# Fitting a nanobody to a bacterial metal-binding protein

This site on a bacterial metal-binding protein poses a mixed chemical problem. Acidic side chains, which are costly to strip of water, lie among hydrophobic patches and exposed backbone. A binder has to cover the greasy parts while leaving the polar groups with partners.

Target sequence: MNEKHTVFVCTTCASTWQDGKRVGVSGGQILFDRLTQLYEEWQLAPEFSLQAVECMSACNSPCVVTFAAAGKCTYVFGTLPAEDSAAAILECASKYHAKNDGLLPWSERPEPLKKGIVARVPPMSS

Starting nanobody: QVQLQESGGGLVQAGGSLRLSCAASGNTSNINVMGWYRQAPGKEREFVASISKRGSTYYADSVKGRFTISRDNAKNTVYLQMNSLKPEDTAVYYCAVTSRRITGYRPYDLYWGQGTQVTVSS

Folding the sequences together gives this model.
Amino acid sequence: MNEKHTVFVCTTCASTWQDGKRVGVSGGQILFDRLTQLYEEWQLAPEFSLQAVECMSACNSPCVVTFAAAGKCTYVFGTLPAEDSAAAILECASKYHAKNDGLLPWSERPEPLKKGIVARVPPMSS
Amino acid sequence: QVQLQESGGGLVQAGGSLRLSCAASGNTSNINVMGWYRQAPGKEREFVASISKRGSTYYADSVKGRFTISRDNAKNTVYLQMNSLKPEDTAVYYCAVTSRRITGYRPYDLYWGQGTQVTVSS
Repeated sequence: MNEKHTVFVCTTCASTWQDGKRVGVSGGQILFDRLTQLYEEWQLAPEFSLQAVECMSACNSPCVVTFAAAGKCTYVFGTLPAEDSAAAILECASKYHAKNDGLLPWSERPEPLKKGIVARVPPMSS
Repeated sequence: QVQLQESGGGLVQAGGSLRLSCAASGNTSNINVMGWYRQAPGKEREFVASISKRGSTYYADSVKGRFTISRDNAKNTVYLQMNSLKPEDTAVYYCAVTSRRITGYRPYDLYWGQGTQVTVSS
């Protein structure tokens, strides 16, 4: 049986490019590594797959994280500070998990996730 | 690969207690979060409780104050003490663990036990 929820993290967000190649560690990679570390102690880790992705087509709004689950709204969050957002992302994912339809009212979202929603996609019908 | 074996299920009267155990074997050095889930007939599987490697716990609202999760890291075993059982606690209880991958886009795998039946009669 697989995890019912996924956190996708764009690891190419906030990249620096030189001569057509990415140099250094992207902001997205920093965020992913921090999330991976916190995931070790996150009690809902068995409910969520944490996955790096190379692009979610939101490069103008770095850093980018997506919450998705069958039967729930899909949220694409942008403008997340790479070094400071990881704990808030997992707190918000815990609230997303608790909602049957995944809807996250503004007042329930931690501050870095209150603004900068890139997209909210309605759930697919069961 | 990690294998999980639950034990301790059975039939109990309402108000009674049971203690579930789940032992992990195989490649256990990378196990992090351990937890318990349950699935009642006709319902989706639901989270019950989890415990991190350092002992931080989290409970579903429906079981707070009645169930206690604990773990023995030396034995890679997680326990669920279930007190004040109610008929609505009747379900198959599953153990689950997260295990760290060395590389890849997914830093953790999720492993599940086969389940143990808990039946609470009125």

Numbering runs sequentially along each chain, without an antibody scheme. All structures and outcomes here are predictions from computed models, not measurements. Each mutant is built on and compared with the working design, the best one so far.

## 1. Positions 52 and 106

Changing S to Y at position 52 and R to Q at position 106 is predicted to be very harmful. In CDR2, S52 hydrogen-bonds to target E41, while CDR3's R106 forms a salt bridge with target E3 and a hydrogen bond with S49. The mutant has no reliable modelled placement. Crowding by tyrosine or loss of the charge could each be responsible.

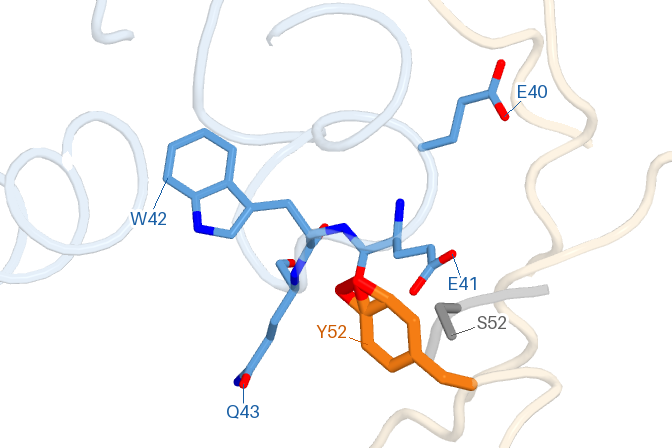
S to Y at position 52 near target E40, E41 and Q43, with the old side chain gray, the new one orange and target residues blue. Only one of the repeated predictions is pictured each time, with dashes for its possible hydrogen bonds; the text follows the consensus of the predictions, so the two can differ.

## 2. Position 104

G to Q at position 104, in CDR3, is predicted to destabilize the complex. Glycine makes no consistent contact, and glutamine only grazes target F32 and A52. The contacts do not explain the loss, and the starting design stays.

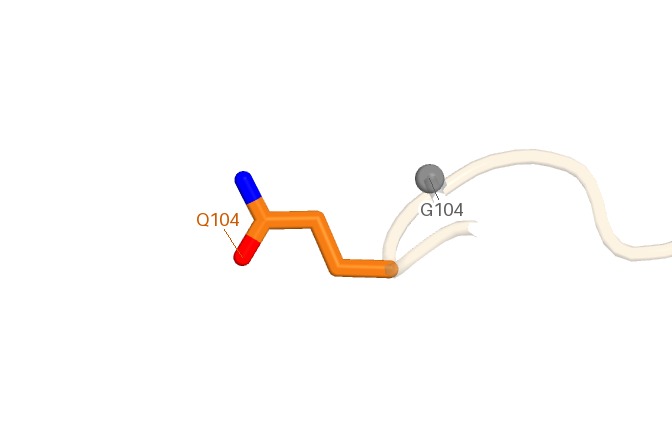
G to Q at position 104, with no target residue close enough to draw.

## 3. Position 98

With T to G at position 98, the complex is predicted to be strongly destabilized. CDR3's T98 rests against target A45 and P46, and without its side chain the nanobody finds no dependable fit. Glycine probably leaves a gap and may loosen the loop's base.

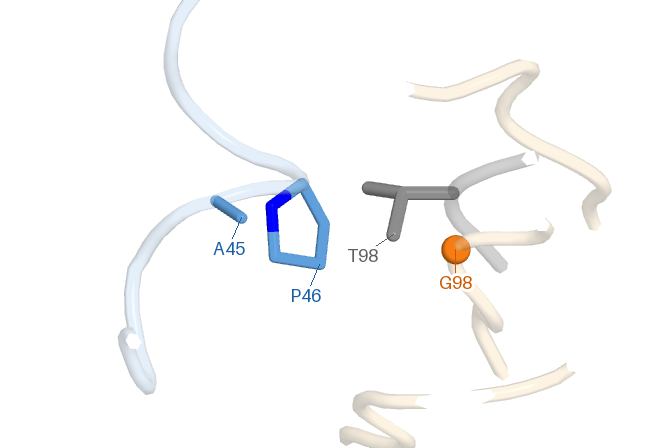
T to G at position 98, beside target A45 and P46.

## 4. Positions 107 and 110

Together, P to I at position 107 and L to G at position 110 are predicted to be very harmful. Both lie in CDR3: P107 nestles against target F32, T36 and L50, and L110 covers E3 and P46. The mutant's placement is uncertain. Losing proline's rigidity or leucine's nonpolar surface could account for that.

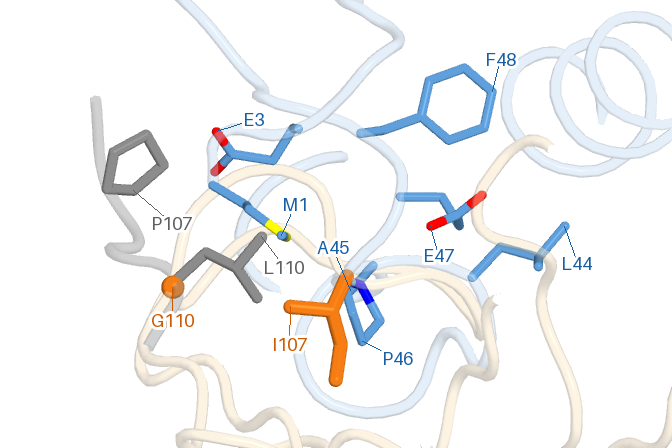
P to I at position 107 and L to G at position 110, laid onto the earlier pose near target E3 and P46.

## 5. Positions 104 and 108

Pairing G to Q at position 104 with Y to F at position 108 is predicted to stabilize the complex greatly. Q104 again just brushes the target. CDR3's Y108 lies against target T36 and Y39 and hydrogen-bonds to the T36 backbone. F108 gives up that bond but keeps both neighbors and reaches E40.

Since Q104 alone is unfavorable, the gain points to phenylalanine, which may settle better against the helix without a hydroxyl to accommodate. Both changes enter the working design.

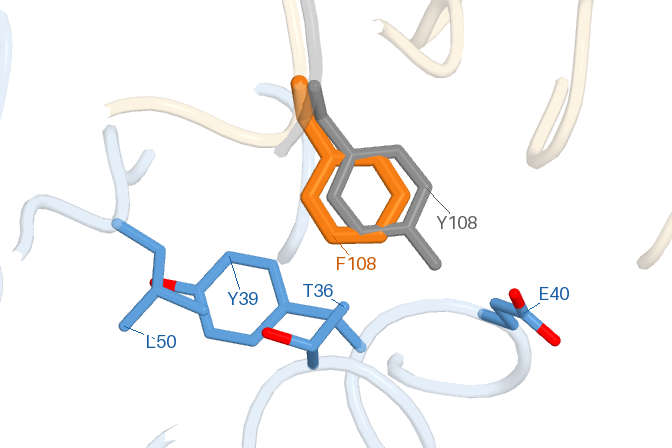
Y to F at position 108, among target T36, Y39, E40 and L50.

## 6. Positions 107 and 108

P to A at position 107 plus F to R at position 108 is predicted to be very harmful. A107 gains a backbone hydrogen bond with target L50 but loses F32. R108 leaves T36 and E40, forming a salt bridge with E3 and hydrogen bonds to the A45 and F48 backbone. The new polar links apparently cannot repay the lost packing.

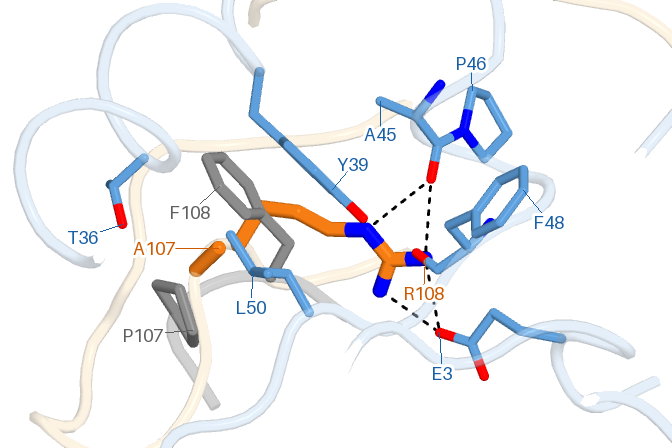
P to A at position 107 and F to R at position 108, near target E3, T36, Y39 and L50.

## 7. Position 32

In CDR1, N to A at position 32 is predicted to be helpful. Both side chains touch target E40, and elsewhere framework Y37 gains a hydrogen bond to the target's P46 backbone. The smaller residue may let the nanobody seat better. A32 is carried forward.

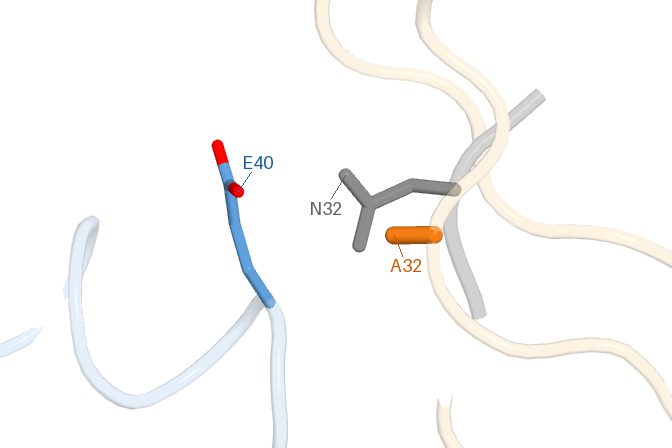
N to A at position 32, next to target E40.

## 8. Positions 57 and 58

Two CDR2 changes, T to D at position 57 and Y to V at position 58, are predicted to destabilize the complex sharply. D57 loses threonine's faint contact with target Q43. V58 still meets Q43 but no longer reaches L44 as tyrosine does. Binder V33 shifts toward target E40 and E41, and Y37 loses its hydrogen bonds to P46 and E47, suggesting a wider disturbance.

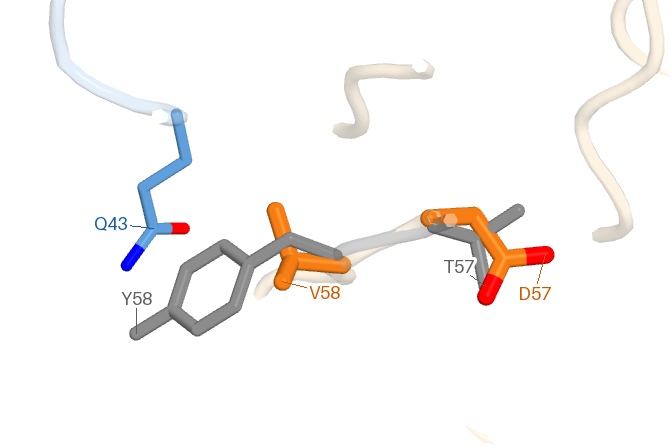
T to D at position 57 and Y to V at position 58 near target Q43, with the old binder laid onto the new pose.

## 9. Positions 32 and 52

A to E at position 32, combined with S to K at position 52, is predicted to be very harmful. The original small residues touch target E40 and E41, respectively, whereas the mutant yields no trustworthy pose. Glutamate may repel E40, and lysine may be too long despite its complementary charge.

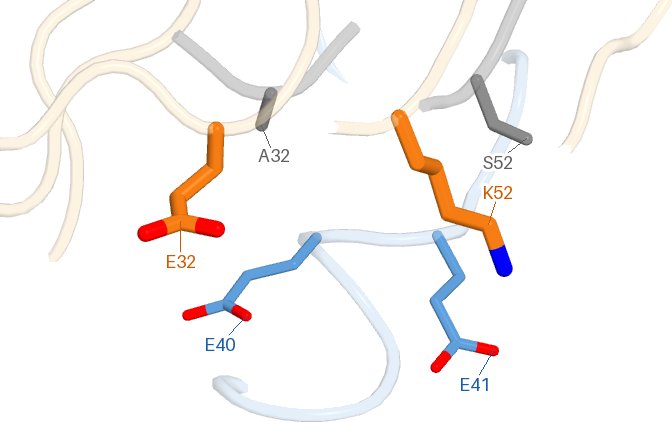
A to E at position 32 and S to K at position 52, by target E40 and E41.

## 10. Positions 50 and 58

A large destabilization is predicted for S to D at position 50 with Y to H at position 58. CDR2's S50 hydrogen-bonds to the backbone of target Q43, and Y58 covers Q43 and L44. The mutant cannot be placed with confidence. Aspartate normally cannot donate a hydrogen bond as serine can, and histidine offers less nonpolar surface.

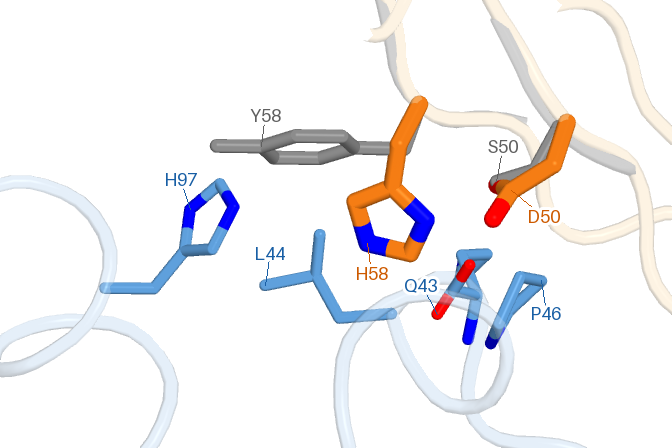
S to D at position 50 and Y to H at position 58, laid onto the earlier pose near target Q43, L44 and P46.

## 11. Positions 98 and 108

Changing T to N at position 98 and F to L at position 108 is predicted to be very harmful. No reliable arrangement emerges. Asparagine may be too polar for threonine's place against target A45 and P46, and leucine lacks the flat ring that lies along T36, Y39 and E40.

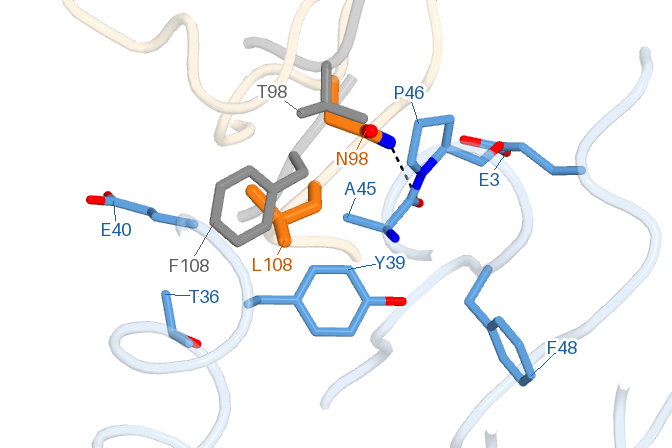
T to N at position 98 and F to L at position 108, near target T36, Y39, A45 and P46.

## 12. Positions 58 and 105

Y to W at position 58 and Y to R at position 105 are together predicted to stabilize the complex. W58 keeps target Q43 and L44 and extends to H97. In CDR3, R105 preserves tyrosine's backbone hydrogen bond with target A52. Framework F47 gains contact with target L44 and P46, though V33 loses Q43 and R45 loses a backbone bond to K4.

The broader ring and a positive charge near an acidic surface could both contribute. The pair joins the working design.

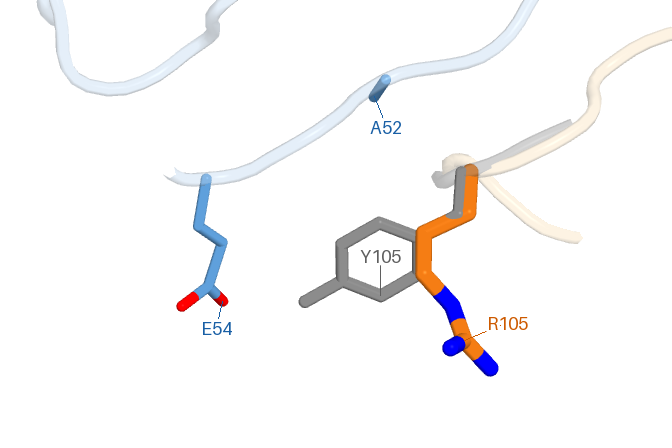
Y to R at position 105, beside target A52 and E54.

## 13. Position 33

CDR1's V to M at position 33 is predicted to be very harmful. Valine touches target P46, while methionine also spreads across E40, E41, W42 and A45. However, binder A32 loses E40, Y37 loses its bond to the P46 backbone, and F47 slips off P46. The longer side chain seems to make its contacts by displacing others.

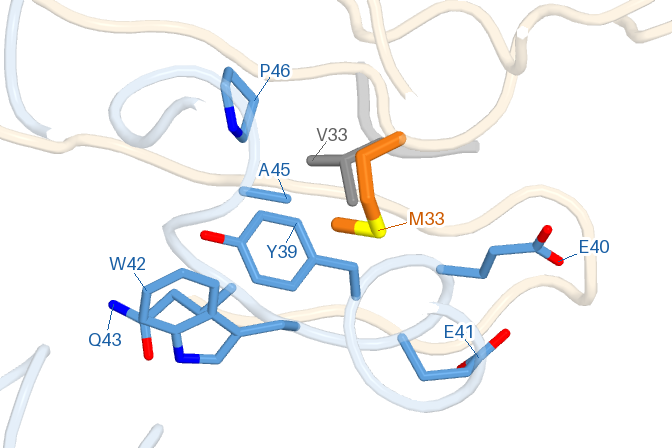
V to M at position 33, along target residues Y39 to Q43, A45 and P46.

## 14. Positions 50 and 105

S to E at position 50 with R to H at position 105 is predicted to destabilize the complex severely, leaving no convincing pose. R105 bonds to target A52 through its backbone, which histidine could also do. Suspicion therefore leans toward a second acid replacing S50 at the target's Q43 backbone, though neither change is tested alone.

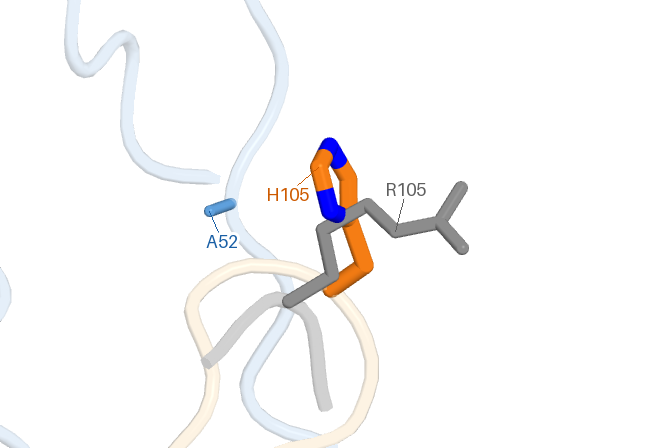
R to H at position 105, laid onto the earlier pose beside target A52.

## 15. Positions 100 and 107

In CDR3, R to E at position 100 and P to L at position 107 are predicted to be very harmful. R100 touches target T36, and P107 fits against F32, T36 and L50. The mutant's position is unresolved. Glutamate may be repelled by nearby target E40, and leucine may fail to hold the loop's shape.

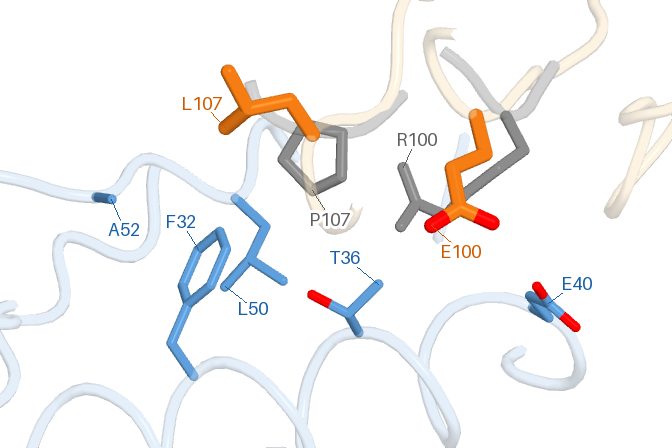
R to E at position 100 and P to L at position 107, near target F32, T36, E40 and L50.

## What this target wants

The best design is mutant 12, carrying A32, W58, Q104, R105 and F108. It has a confidently modelled interface and is predicted to be much more stable in complex than the start.

Final sequence: QVQLQESGGGLVQAGGSLRLSCAASGNTSNIAVMGWYRQAPGKEREFVASISKRGSTWYADSVKGRFTISRDNAKNTVYLQMNSLKPEDTAVYYCAVTSRRITQRRPFDLYWGQGTQVTVSS

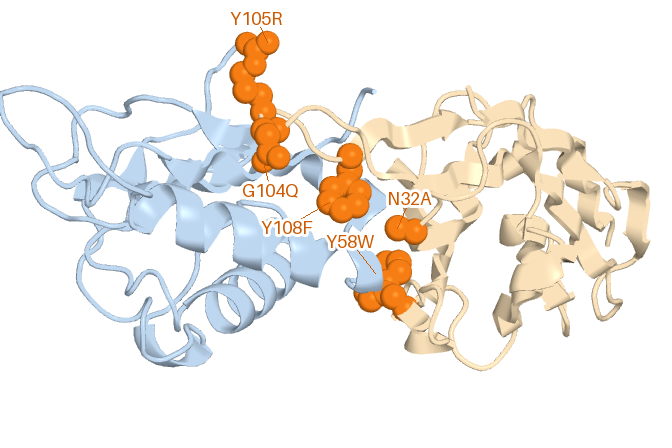
The whole final complex, with the target pale blue, the binder pale orange and side chains that differ from the start as orange spheres.

The predictions favor rings at key packing sites: F108 against the target's T36–E40 helix, P107 by F32 and L50, and a large aromatic at 58 over Q43 and L44. Around target P46, they favor keeping compact V33 and T98, alongside Y37, F47 and L110. Small residues suit binder positions 32, 50 and 52, facing E40, Q43 and E41. The best model also retains the salt bridge from R106 to target E3 and the backbone bond from position 105 to A52.

The predictions argue against extra bulk at 33 and removing the side chain at 98. Mutants that add acidic residues, enlarge S52 or replace P107 all fare poorly too, although those changes always come in pairs. On this surface, extra contacts appear worthwhile only when the surrounding fit survives.